The target is peroxisome biogenesis protein 22 from Triticum: MWEELFQVTCRLLGVILEETTPEELQNHVTVKPSVLEVLLEIAKICDVYLMEHVLDDESEEKVLSALSEAGLFTSGGLVREKVLFCSTEIGRTSFVRQLEPDWHIDSSPEIVHQLSVRLKRAVAW

The starting binder is a nanobody: QVQLQESGGGLVQAGGSLRLSCAKSGRGISFSAMGWFRQAPGKEREFVAAIRWDDDSTNYADSVKGRFTILRDKGMNTAYLQMNSLEPEDTAVYYCAATYRLRLTEDEALFWGQGTQVTVSS

The target's site centers on a strand and loop running from Val83 to Thr88, flanked by helices carrying Asp57, Glu60 and Glu61, and Phe95, Gln98 and Leu99. Numbering is sequential along each chain, without an antibody scheme. Every structure and binding effect here comes from computation, not experiment. Each design edits the baseline, the best binder so far; edited residues are the binder's, and their contact partners are the target's.

What happens with serine 32 to asparagine in CDR1, plus arginine 52 to glutamine and aspartate 54 to valine in CDR2? Predicted binding is far weaker, with no reliable pose. Originally, Ser32 hydrogen-bonds to the Phe85 backbone, Arg52 forms a salt bridge with Asp57, and Asp54 hydrogen-bonds to Ser87 and Thr88. The edits' effects cannot be separated here.

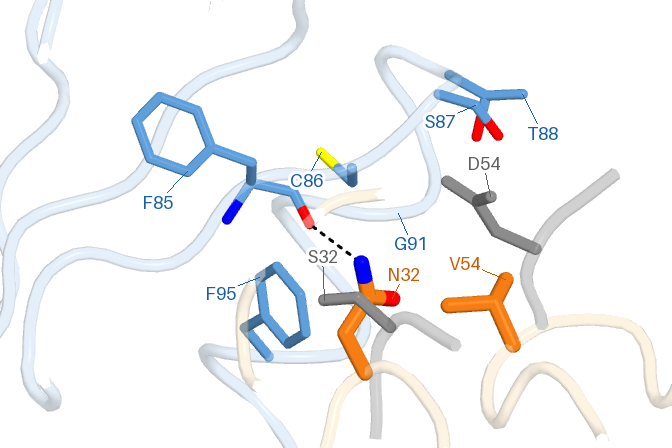
Aspartate 54 to valine and serine 32 to asparagine near target Phe85 to Thr88, with old side chains gray, new ones orange and the target blue. Each close-up shows one of several predicted models, with close polar atoms joined by dashes; some don't hold up in repeat predictions, and the text doesn't count them.

And aspartate 54 to valine alone? This also brings a large predicted loss and an uncertain pose. Valine cannot accept hydrogen bonds from the Ser87 and Thr88 backbone or the Thr88 hydroxyl, which probably explains why this edit suffices.

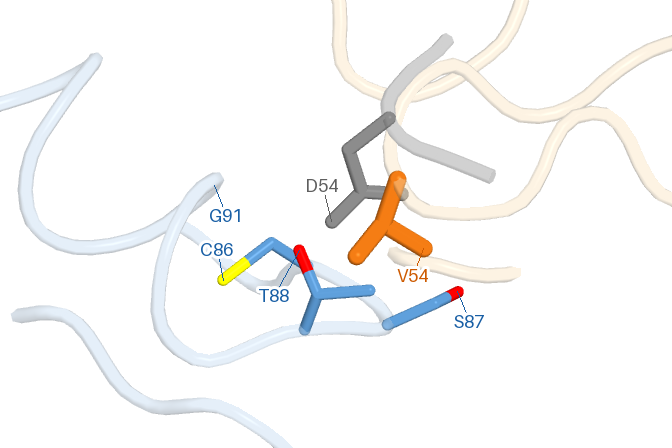
Aspartate 54 to valine, overlaid on the baseline pose near target Ser87 and Thr88.

How does leucine 102 to isoleucine, in CDR3, fare? It gives a predicted gain and becomes the baseline. Ile102 keeps the packing against Val54, Phe85 and Cys86 and the backbone hydrogen bond to Glu60, while trading Ser87 for Asp56. Earlier branching may suit this partly hydrophobic patch.

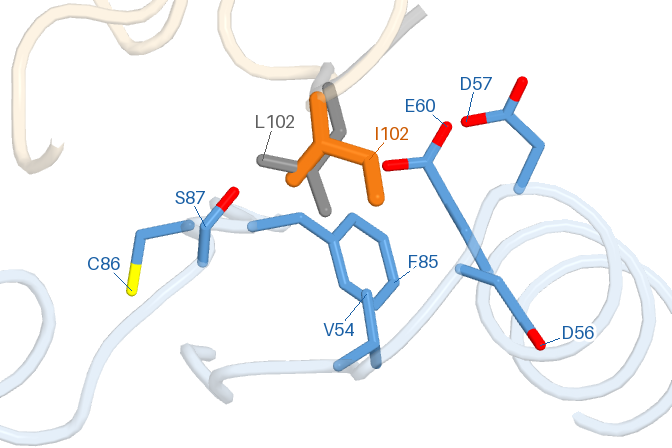
Leucine 102 to isoleucine among target Val54, Asp56, Phe85 and Cys86.

What about aspartate 54 to histidine? The design is less likely to bind, by the model. His54 rests against Gly91 but loses the hydrogen bonds to Ser87 and Thr88. New packing of binder Trp53 on target Gln98 apparently does not compensate.

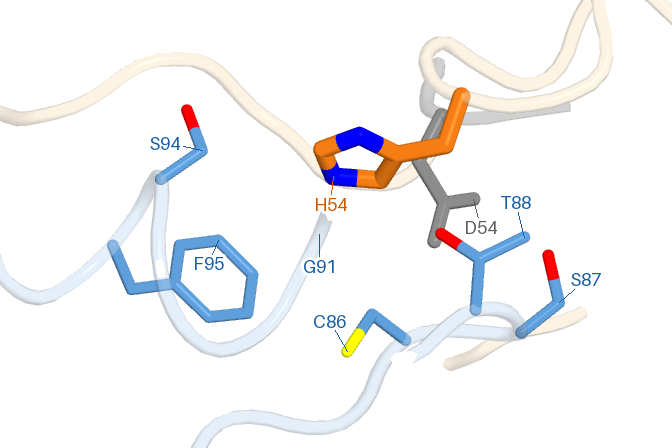
Aspartate 54 to histidine beside target Ser87, Thr88 and Gly91.

What follows from glutamate 108 to arginine, in CDR3? Predicted binding is stronger, and the edit is carried forward. Glu108 pairs with Arg80, whereas Arg108 forms salt bridges with Asp57, Glu60 and Glu61. Binder Arg101 also leaves the similarly charged target Arg80 to pair with Glu60 and Glu61. Both shifts plausibly improve the charge match.

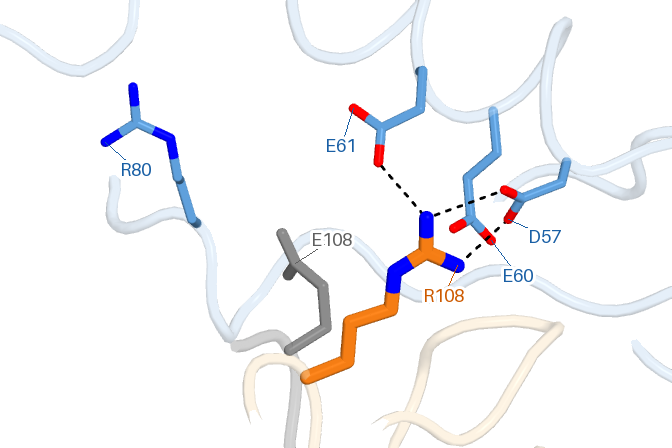
Glutamate 108 to arginine with target Asp57, Glu60, Glu61 and Arg80.

Suppose serine 30 to threonine, in CDR1, joins isoleucine 102 to leucine and arginine 108 to tyrosine? The predicted loss is large. Thr30 keeps the hydrogen bonds to Gln98 and Leu102 keeps its contacts, but Tyr108 finds no lasting partner, and binder Arg101 loses target Glu61. The missing salt bridges are a likely, though not isolated, cause.

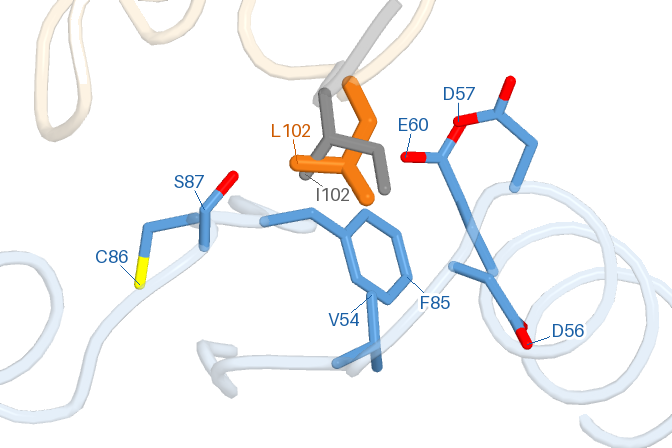
Isoleucine 102 to leucine near target Val54, Phe85 and Cys86.

How do serine 30 to tyrosine, serine 32 to glutamine and arginine 108 to glutamate work together? The model finds binding much less likely and cannot place the nanobody with confidence. Larger side chains may crowd Gln98 and Phe85, where the serines hydrogen-bond, and glutamate may repel the acidic helix.

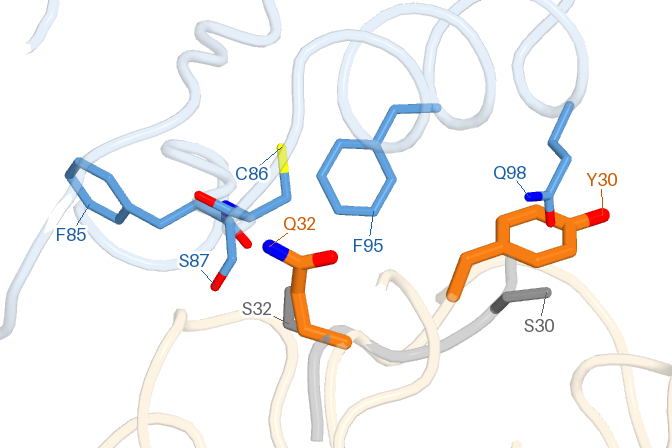
Serine 30 to tyrosine and serine 32 to glutamine, overlaid on the baseline pose near target Phe85 and Gln98.

What comes of isoleucine 29 to proline in CDR1, with isoleucine 102 to leucine and arginine 108 to glutamate? Predicted binding weakens sharply. Pro29 retains contact with Phe95, Gln98 and Leu99, but Leu102 loses Phe85. Glu108 gives up its salt bridges and lies near Glu60, while binder Arg101 returns toward target Arg80. These like-charge pairings probably contribute.

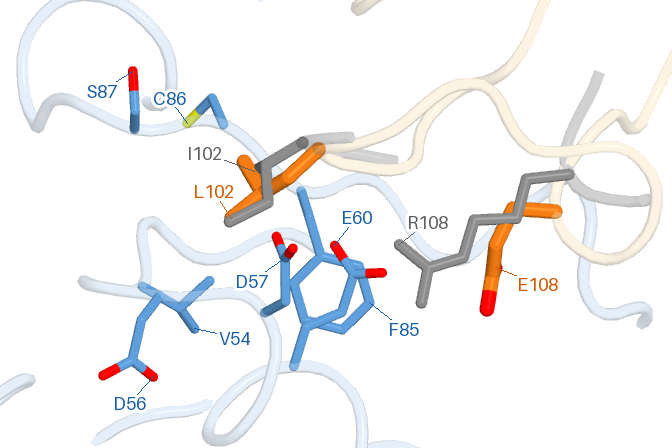
Isoleucine 102 to leucine and arginine 108 to glutamate near target Asp57, Glu60 and Phe85.

What does arginine 101 to asparagine do in CDR3? It yields a predicted loss. Asn101 hydrogen-bonds to Glu60, but the short, neutral side chain gives up the packing on Leu64 and the salt bridges to Glu60 and Glu61.

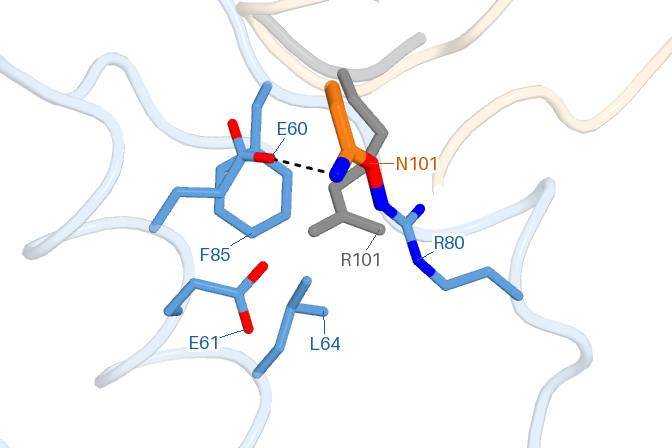
Arginine 101 to asparagine beside target Glu60, Glu61 and Leu64.

And arginine 101 to lysine? Predicted binding is much weaker. Lys101 still lies along Glu60 and Leu64, but bonds to the Arg80 and Val83 backbone instead of the glutamates, and binder Arg108 loses its bridge to target Asp57. Arginine's broad guanidinium group seems to matter beyond charge, though the contacts leave unclear why lysine trails asparagine.

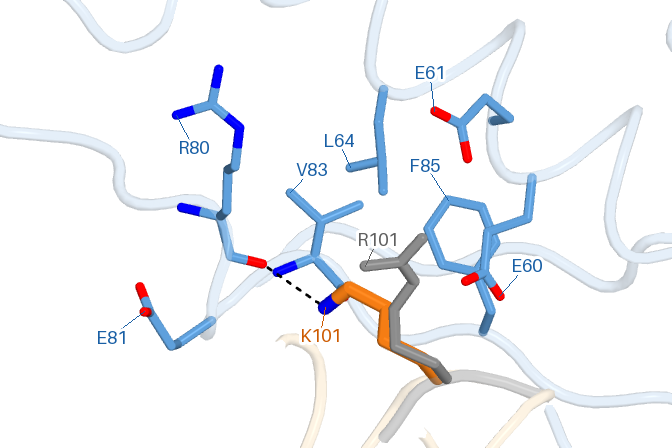
Arginine 101 to lysine with target Glu60, Glu61, Arg80 and Val83.

What is the effect of isoleucine 102 to leucine by itself? Binding is less likely, by the model. Leu102 keeps isoleucine's partners and adds packing on Glu60 and Ser87, so the contacts do not explain the loss. It does agree with the earlier preference for isoleucine.

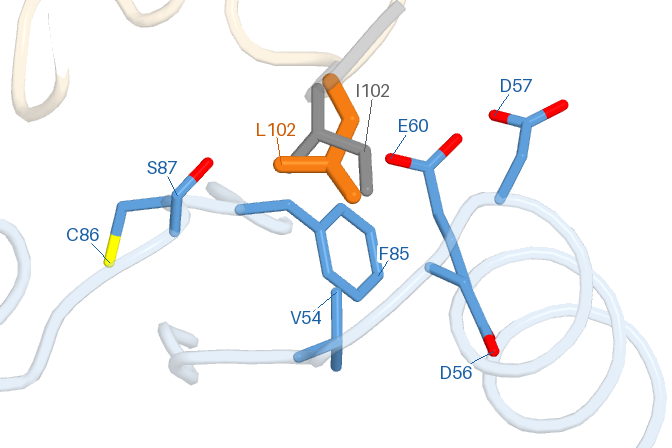
Isoleucine 102 to leucine among target Val54, Glu60, Phe85 and Ser87.

Where does aspartate 54 to glutamate lead? To a large predicted loss. Glu54 still hydrogen-bonds to Ser87 but loses Thr88. The extra methylene probably pushes the carboxylate out of register with the loop.

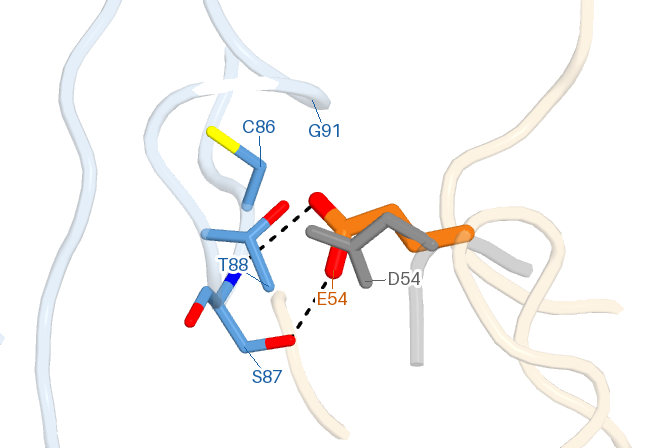
Aspartate 54 to glutamate at target Cys86, Ser87 and Thr88.

How about aspartate 54 to asparagine? Predicted binding is far weaker. Despite its similar size, Asn54 only grazes the loop, and binder Arg52 loses a hydrogen bond to target Ser87. Taken together, the edits at 54 suggest that both aspartate's charge and its length matter.

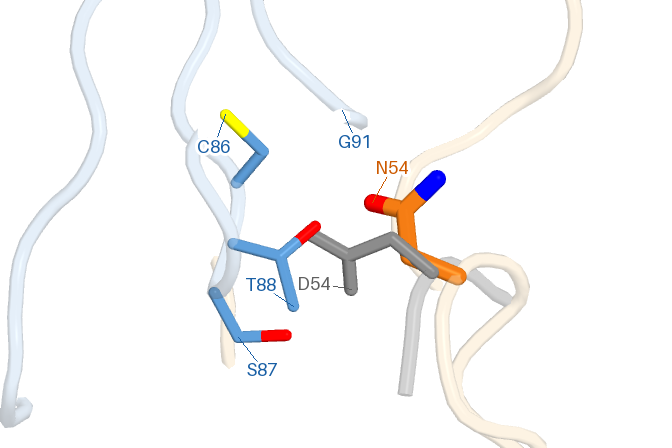
Aspartate 54 to asparagine near target Ser87, Thr88 and Gly91.

What results from isoleucine 29 to proline and alanine 33 to threonine in CDR1, with arginine 103 to lysine in CDR3? A predicted gain makes this the baseline. Pro29 keeps the packing on Phe95, Gln98 and Leu99, position 33 still has no stable partner, and Lys103 lies against Asp57 without arginine's salt bridge. Proline may stiffen the loop, but no single edit can be credited.

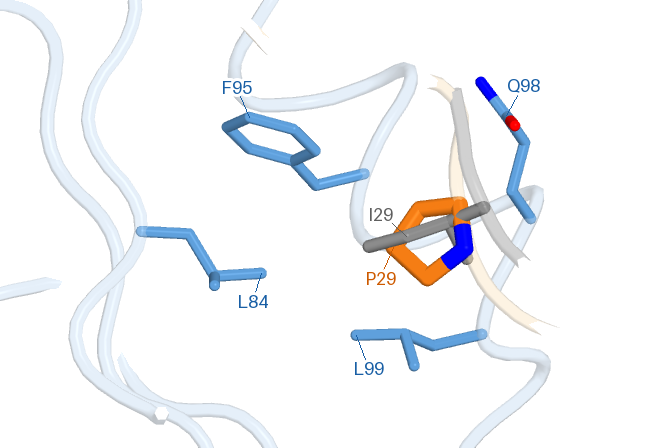
Isoleucine 29 to proline against target Phe95, Gln98 and Leu99.

What does phenylalanine 31 to proline do in CDR1? The model rates binding more likely, so the edit stays. Neither residue makes lasting contact with the target. The effect may be indirect, with proline restraining the backbone between the binder's hydrogen-bonding Ser30 and Ser32.

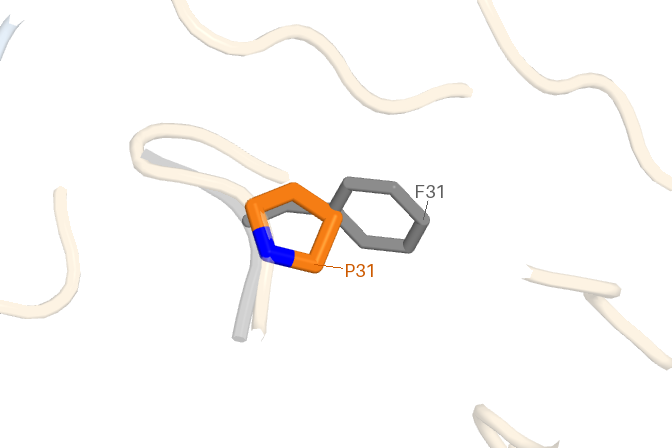
Phenylalanine 31 to proline, with no target residue near enough to draw.

How does arginine 108 to tryptophan compare? Predicted binding is weaker. Trp108 leans on Glu61 but cannot form salt bridges with the acidic helix. A new bridge from binder Lys103 to target Asp57 seems insufficient to replace them.

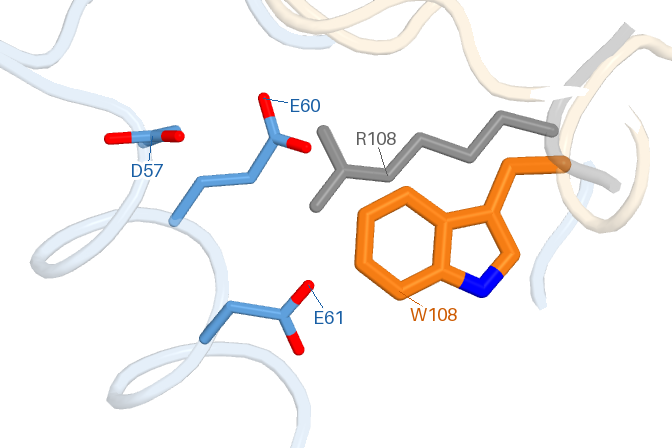
Arginine 108 to tryptophan beside target Asp57, Glu60 and Glu61.

What about proline 29 to arginine and serine 32 to leucine, with leucine 110 to phenylalanine in CDR3? The predicted loss is large, and no dependable pose emerges. Arginine may suit the hydrophobic Phe95 and Leu99 poorly, leucine lacks serine's hydroxyl for the Phe85 backbone, and phenylalanine alters the side chain resting on Glu81. Any of these could contribute.

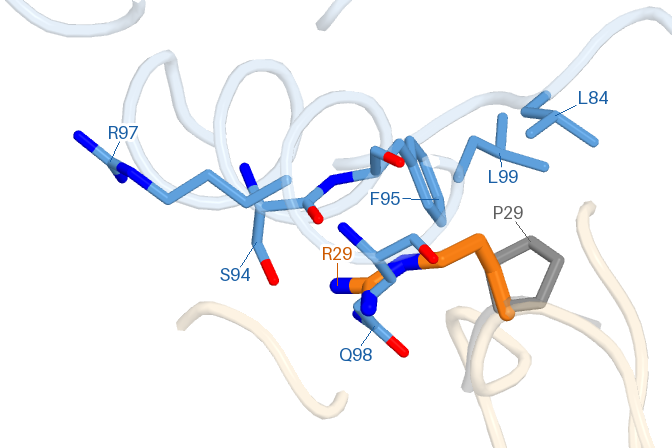
Proline 29 to arginine, overlaid on the baseline pose near target Phe95, Gln98 and Leu99.

The best design overall carries Pro29, Pro31, Thr33, Ile102, Lys103 and Arg108. Its modelled interface is confident, and its predicted binding is far stronger than the starting nanobody's.

Its sequence is: QVQLQESGGGLVQAGGSLRLSCAKSGRGPSPSTMGWFRQAPGKEREFVAAIRWDDDSTNYADSVKGRFTILRDKGMNTAYLQMNSLEPEDTAVYYCAATYRIKLTEDRALFWGQGTQVTVSS

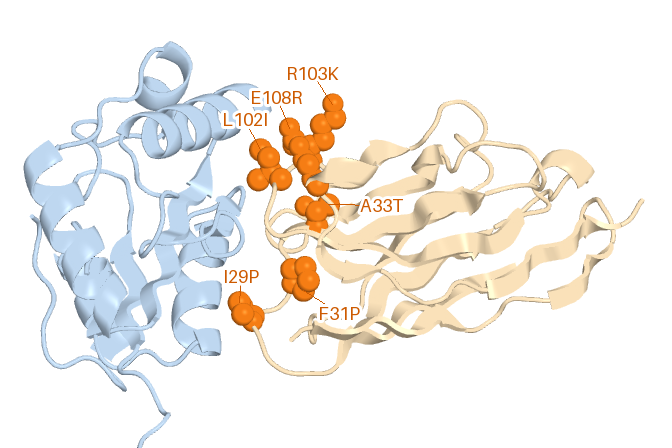
The final complex, with the target pale blue, the binder pale orange and side chains that differ from the start as orange spheres.

For this target, the predictions favor a binder with aspartate at 54 for the Ser87 and Thr88 loop, arginines at 101 and 108 for the acidic helix, and isoleucine at 102 against Val54, Phe85 and Cys86. They also favor proline at 31, away from the contacts. Less certain, because never tested singly, are a nonpolar residue at 29 against Phe95 and Leu99, and serines at 30 and 32 for Gln98 and the Phe85 backbone. The binder's unedited Tyr100 pairs its backbone with Phe85. The predictions argue against acidic or aromatic residues at 108, and against even close substitutes elsewhere: glutamate or asparagine at 54, lysine at 101 and leucine at 102.